An arginine on a helix of the target, a transcriptional regulator, lies where both ends of a 66-residue minibinder's fold meet its surface. Nothing here has been measured: every structure and every outcome is computed.

Target sequence: MASTPSVSELRRTKFARRLPAELSELAGPAHGTVSLPLHMAWSGLTQFDLERPRLRMSFYRIVLAEGMRDDLVQYLNHDLLISMWPVLRTLISRDIRDTWESAFTELTAHATAVA

Starting binder: NRLRFSEEEIAKLRRLLRNYMYKGADPAKIYAFARKVLGDTDDDEDFDELLSLADSIIQDLDREEQ

A model of the two together, with the target as the first chain:
Amino acid sequence: MASTPSVSELRRTKFARRLPAELSELAGPAHGTVSLPLHMAWSGLTQFDLERPRLRMSFYRIVLAEGMRDDLVQYLNHDLLISMWPVLRTLISRDIRDTWESAFTELTAHATAVA
Amino acid sequence: NRLRFSEEEIAKLRRLLRNYMYKGADPAKIYAFARKVLGDTDDDEDFDELLSLADSIIQDLDREEQ
């Protein structure tokens, strides 16, 4: 008989339910300043200039960690997510990373970085 | 599993990150250094708390550069 699900299994199920069906549904802005909703703005900063690489990375990390499906679709840009993923994947928890990589082969299609 | 940092540790980290950011370090290097200073963890919730602290410091420092 199956054992009780681990904390990791419960977390992965939770994250999987948030995912869009396809990465192409991610329709977030690629440029400009975005406003993070207060329920995700734990550090207090609500305005992120996407032209500043450090702020953009922090914004994406927060949205991946805290966002519900509608947040992911609204705030993450398809092309930016793919281009930023080699770094982003090291900045999110294992359960989140594994959930996204299992669902979207585009995120793992380049096993080696282009030099 | 509970991440606790003294005011002195946070001030030291902020000072060191400021130097890296002033030198133009990319986001990957900034976060990697923050993790090296703050420690690493296999616990997903502790990991999120660690990165959230790093986020807040980086966000504050980036605004200071404006």

That arginine is the target's Arg54. In each round, the mutated residues belong to the binder and the partners they touch belong to the target.

Problem: Asp62, on the binder's third helix, forms a salt bridge with the target's Arg52 and rests against Leu55. What does Asp62Glu do?

Solution: The design ranks better and becomes the running best. Glu62 keeps both partners and adds a salt bridge to Arg54, probably because the extra methylene brings both arginines within reach.

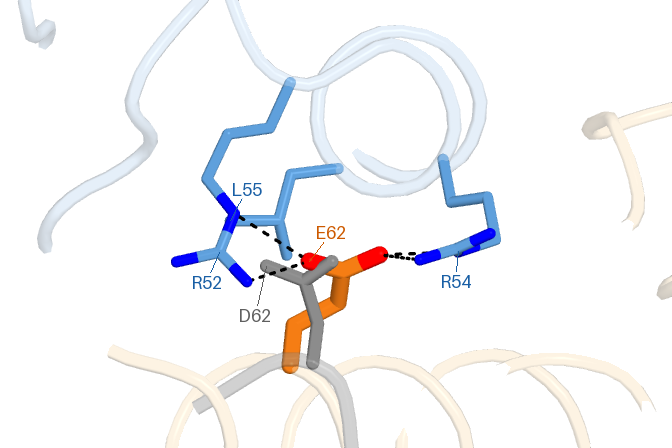
Asp62Glu beside Arg52, Arg54 and Leu55, with the old side chain gray, the new one orange and target residues blue. Dashes in these pictures mark polar contacts in a single prediction; the text follows the consensus of the predictions, so the two can differ.

Problem: Glu45, on the third helix, only grazes the target's Arg11. How does Glu45Asp fare?

Solution: The ranking hardly moves, and Glu45 stays. Asp45 forms a salt bridge with Arg11, but the gain brings no evident advantage.

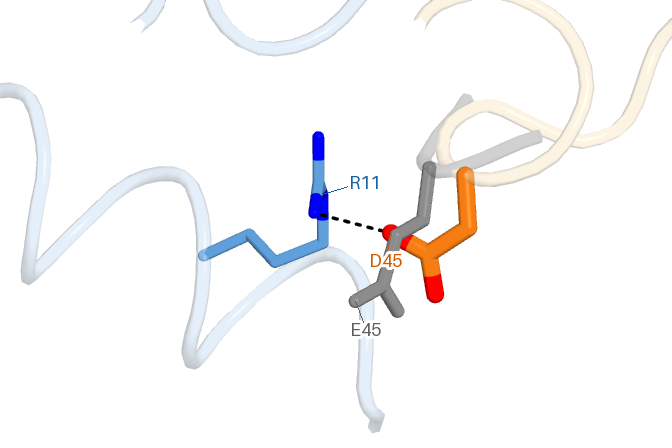
Glu45Asp beside the target's Arg11.

Problem: Phe47, on the third helix, lies against the target's Leu91, Ile92 and Ser93. What follows from Phe47Met?

Solution: The modelled interface deteriorates, so Phe47 is kept. Met47 merely brushes Ile92, and several contacts elsewhere shift. A flexible chain seems to cover this largely hydrophobic patch less well than a broad ring.

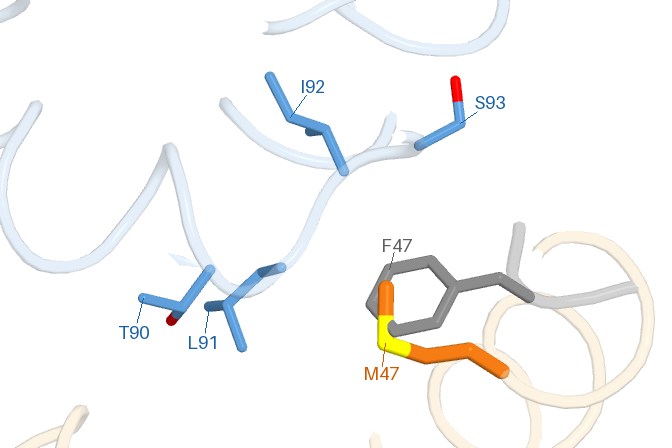
Phe47Met with the target's Thr90, Leu91, Ile92 and Ser93.

Problem: Met21, on the first helix, leans on the target's Arg54, while Ser56, on the third, skims Ser43. What happens with Met21Gln and Ser56Ala?

Solution: The pair ranks far worse and is dropped. Gln21 has no stable partner, and Ala56 still skims Ser43. Lost nonpolar packing against the arginine's stem may be responsible, though neither mutation is tested alone.

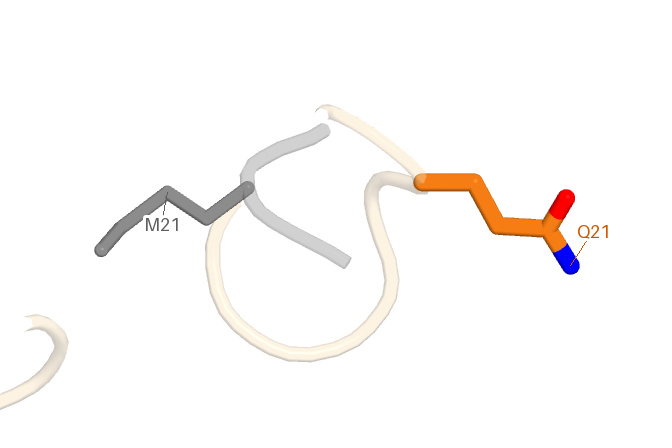
Met21Gln, with the old binder overlaid on the new pose and no target residue near enough to draw.

Problem: The backbone of loop residue Ala25 hydrogen-bonds to the target's Arg54. Asp55, on the third helix, hydrogen-bonds to Ser58 and forms a salt bridge with Arg61. What do Ala25Leu and Asp55Glu do together?

Solution: The predicted effect is strongly negative, and both are discarded. No reliable binding arrangement emerges. A bulkier loop or an overlong acid could each upset the fit.

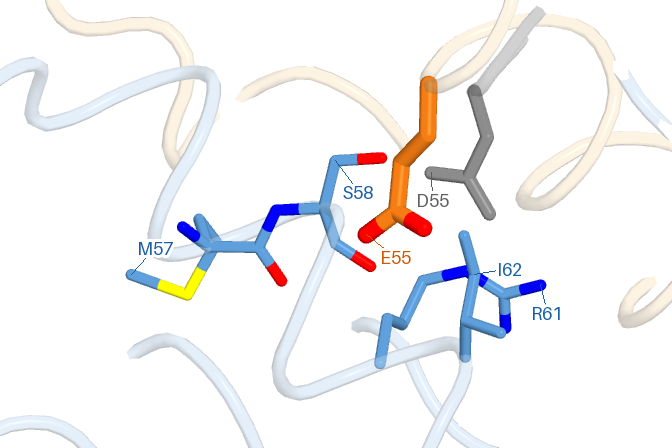
Asp55Glu overlaid on the earlier pose, near the target's Met57, Ser58, Arg61 and Ile62.

Problem: Asp44, on the third helix, forms a salt bridge with the target's Arg94 and hydrogen-bonds to the backbone of Arg94 and Asp95. Asp55 pairs with Arg61. How do Asp44Tyr and Asp55Asn fare?

Solution: The variant ranks far worse and is set aside. Its placement on the target is uncertain. Removing two acids that face arginines is a plausible cause, but their shares cannot be separated.

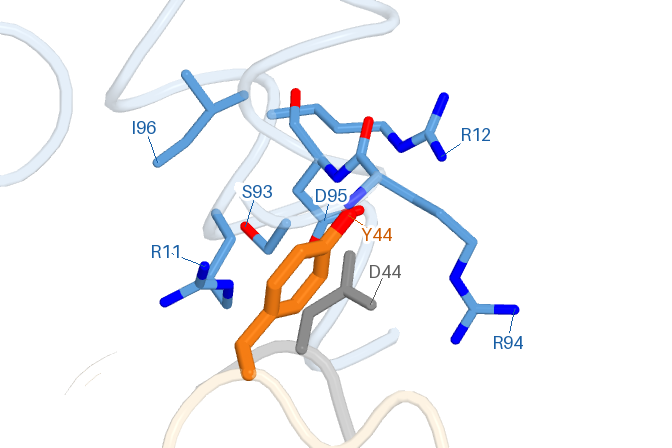
Asp44Tyr overlaid on the earlier pose, near the target's Arg11, Ser93, Arg94 and Asp95.

Problem: Asp48, on the third helix, forms a salt bridge with the target's Arg11. What does Asp48His change?

Solution: The predicted effect is about neutral, and Asp48 stays. His48 hydrogen-bonds to the target's Glu66 instead, and the binder's Asp44 loses its bridge to Arg94. The new contact may offset the losses.

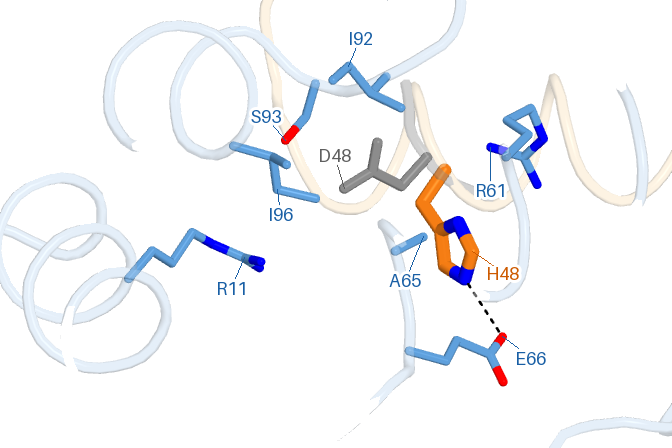
Asp48His amid the target's Arg11, Arg61, Glu66 and Ser93.

Problem: Loop residue Asp26 lightly touches the target's Arg54, and Ile30, on the second helix, packs against it. What comes of Asp26Asn with Ile30Phe?

Solution: The design is predicted to bind much more weakly, so neither is kept. It cannot be placed with confidence. Crowding by the ring or loss of charge near Arg54 might explain this.

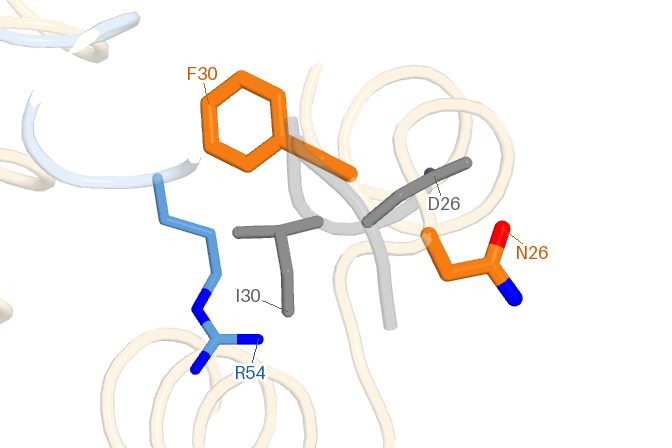
Ile30Phe and Asp26Asn overlaid on the earlier pose, beside the target's Arg54.

Problem: Asp48 pairs with the target's Arg11, and Glu62 with Arg52 and Arg54. What do Asp48Tyr and Glu62Thr do?

Solution: They rank far worse and are dropped. No dependable pose is found. Since histidine is tolerated at 48, suspicion falls on the lost Glu62 bridges, although tyrosine's bulk could also matter.

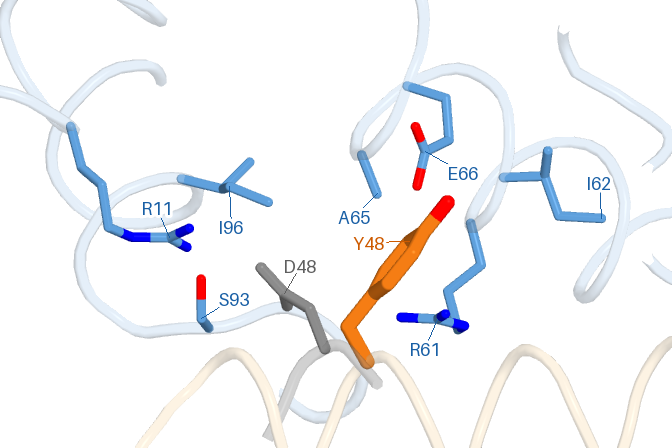
Asp48Tyr overlaid on the earlier pose, near the target's Arg11, Arg61, Glu66 and Ser93.

Problem: Tyr31, on the second helix, rests on the target's Met57 and Leu91, while Asp44 holds the segment from Ser93 to Asp95. How do Tyr31Lys and Asp44Met fare?

Solution: The predicted effect is heavily negative, and the running best stands. The pose is unresolved. Lysine would bring charge to a hydrophobic patch, and methionine cannot reproduce the acid's bonds; either could be costly.

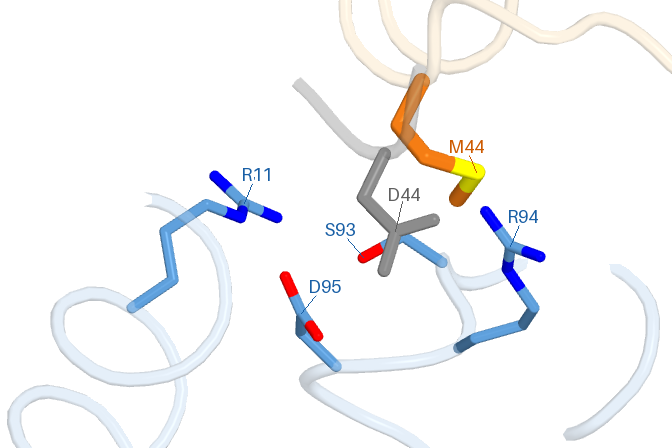
Asp44Met overlaid on the earlier pose, near the target's Arg11, Ser93, Arg94 and Asp95.

Problem: Gly24, in the loop, just reaches the target's Arg54, and Tyr31 covers Met57 and Leu91. What follows from Gly24Trp with Tyr31Ile?

Solution: This variant ranks far worse and is discarded. Its position on the target is doubtful. The loop may need glycine's flexibility, or isoleucine may be too short to replace the ring.

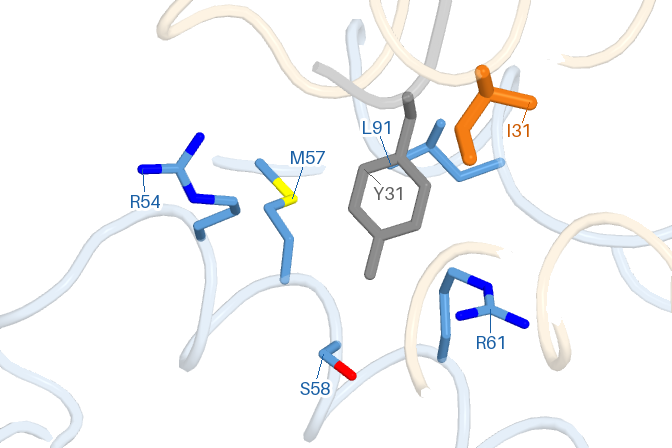
Tyr31Ile with the target's Arg54, Met57, Ser58, Arg61 and Leu91.

Problem: Met21 leans on the target's Arg54. Gln59, on the third helix, hydrogen-bonds to Ser43 and Ser58 and touches Leu45 and Phe48. What do Met21Ile and Gln59Ile do?

Solution: The modelled interface improves, and both mutations enter the running best. Ile21 still packs against Arg54, while Ile59 gives up the hydrogen bonds and nestles among Leu45, Phe48, Leu55 and Ser58. Elsewhere, the binder's Tyr31 gains a hydrogen bond to Ser58, and its Glu65 loses its salt bridges. A nonpolar side chain plausibly suits the pocket around 59, but the credit belongs to the pair.

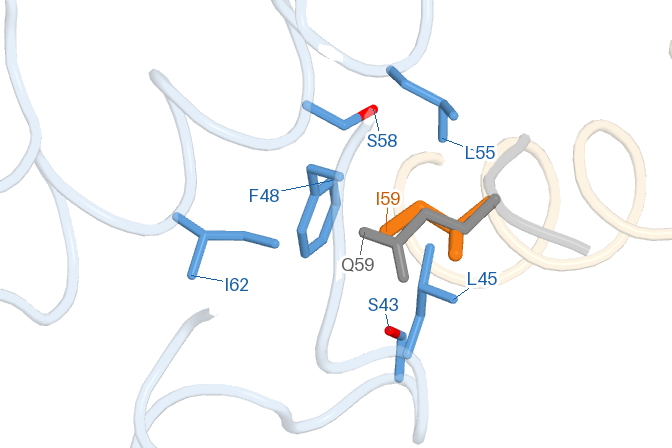
Gln59Ile among the target's Ser43, Leu45, Phe48, Leu55 and Ser58.

Problem: Asp48 now bonds to the target's Ser93 as well as Arg11, and Ser56 skims Ser43. What happens with Asp48Glu and Ser56Lys?

Solution: The ranking is essentially unchanged, and neither is adopted. Glu48 keeps both partners, while Lys56 finds no lasting contact. Position 48 apparently has room for either acid.

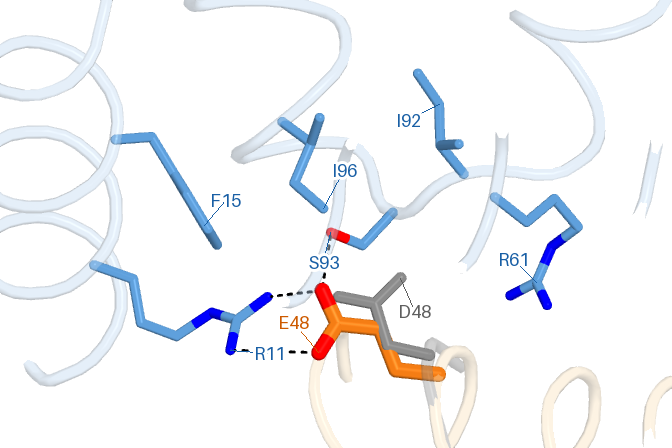
Asp48Glu near the target's Arg11, Phe15, Arg61 and Ser93.

Problem: Arg63, on the third helix, has only a glancing contact with the target's Leu45. What does Arg63Asn do?

Solution: The design ranks about the same, so Arg63 remains. Asn63 touches Leu45 just as lightly, suggesting that this position contributes little.

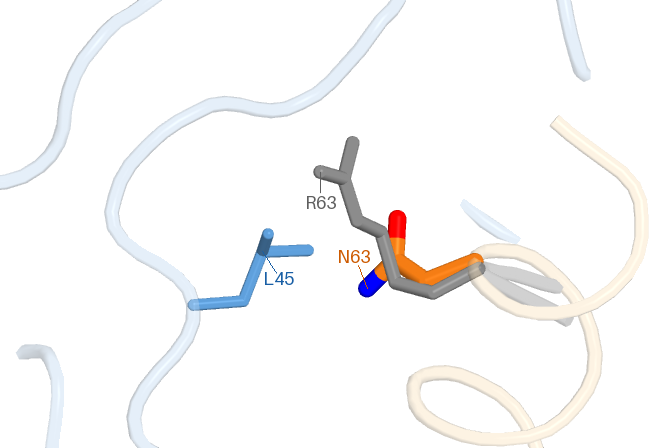
Arg63Asn beside the target's Leu45.

Problem: Ala34, on the second helix, makes no persistent contact with the target. How does Ala34Gly fare?

Solution: The predicted effect is negative, and Ala34 is kept. Gly34 has no partner either, so contacts do not explain the result. Glycine may destabilize the helix that carries Tyr31.

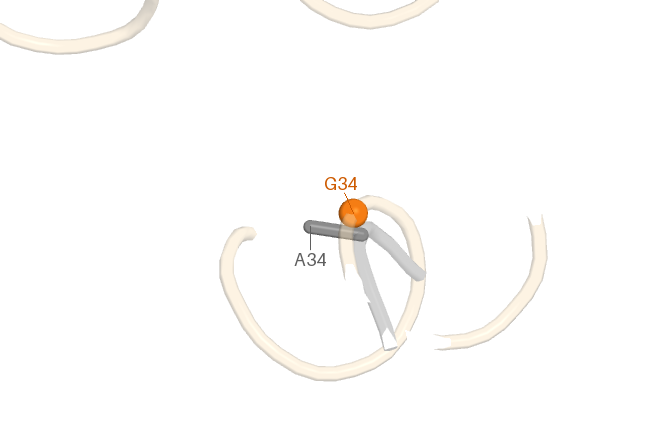
Ala34Gly, with no target residue close enough to draw.

Problem: The backbone of loop residue Asp42 hydrogen-bonds to the target's Arg94. Ile58, on the third helix, grazes Arg54 and Ser58. What comes of Asp42Asn with Ile58Leu?

Solution: The pair ranks far worse and is dropped. Asn42 keeps the backbone bond and Leu58 packs against Arg54, so the contacts offer no clear reason. Lost charge or altered packing within the binder is possible.

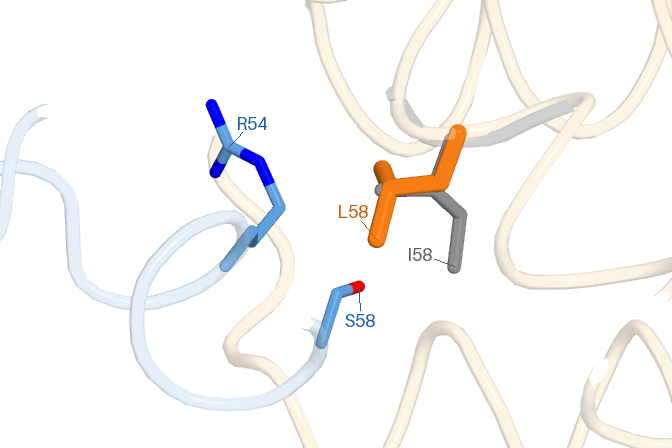
Ile58Leu beside the target's Arg54 and Ser58.

Problem: Asp44 bonds to the target's Arg94 and the backbone of Asp95, yet also sits near Asp95's negative charge. What does Asp44Lys do?

Solution: The variant is predicted to bind more weakly, and Asp44 stays. Lys44 moves against Arg11 and Phe15, placing like charges together, and the binder's Asp48 loses its bridge to Arg11. The acid's bonds seem to outweigh any repulsion from Asp95.

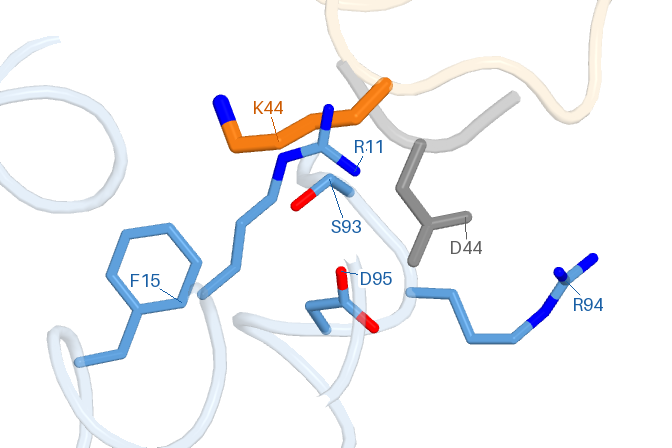
Asp44Lys with the target's Arg11, Phe15, Ser93, Arg94 and Asp95.

Problem: Gln66, at the binder's C-terminus, brushes the target's Arg52. What does Gln66Asp change?

Solution: The predicted effect is negligible, and Gln66 remains. Asp66 forms a salt bridge with Arg52, but such a bond at an exposed, probably mobile chain end may be worth little.

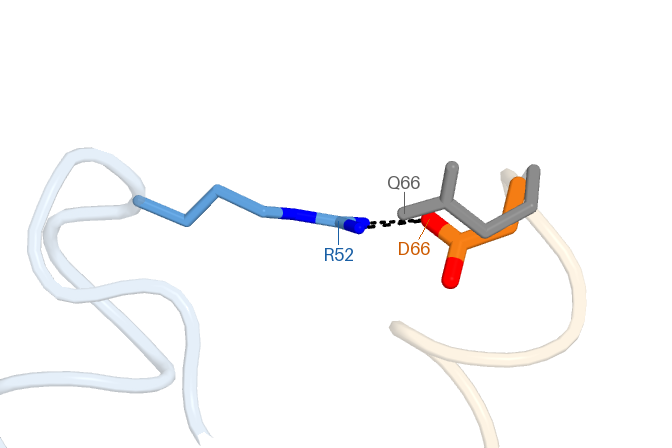
Gln66Asp beside the target's Arg52.

The best design overall carries Met21Ile, Gln59Ile and Asp62Glu. It ranks far better than the start, and its interface is predicted with confidence.

Final binder: NRLRFSEEEIAKLRRLLRNYIYKGADPAKIYAFARKVLGDTDDDEDFDELLSLADSIIIDLEREEQ

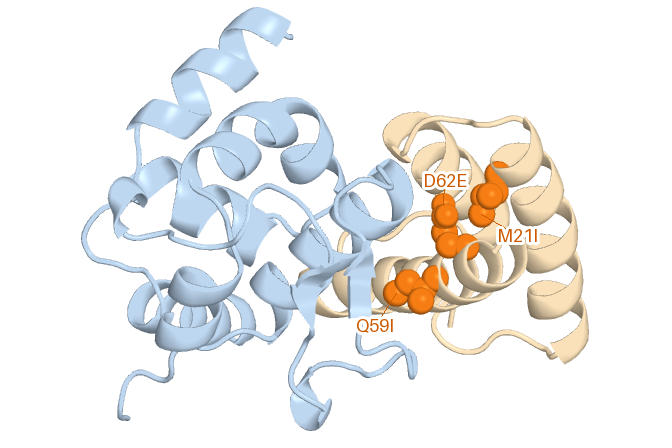
The final complex, with the target pale blue, the binder pale orange and side chains that differ from the start as orange spheres.

The predictions favor a binder that meets this target's arginines with well-placed acids: Glu62 for Arg52 and Arg54, Asp55 for Arg61, and Asp44 for Arg94 and the neighboring backbone. Between them, they favor nonpolar packing: Phe47 on the target's Leu91 and Ile92, Tyr31 on Met57 and Leu91, Ile59 among Leu45, Phe48 and Leu55, and Ile21 against Arg54. The case for positions 21, 31, 55 and 59 rests on contacts and paired mutations only.

Binder positions 45, 48, 63 and 66 tolerate some change, and extra salt bridges at the margins bring no clear predicted gain. The predictions argue against lysine at 44, methionine in place of the ring at 47, and glycine at helical position 34. More tentatively, they discourage bulky side chains in the binder loop beside the target's Arg54.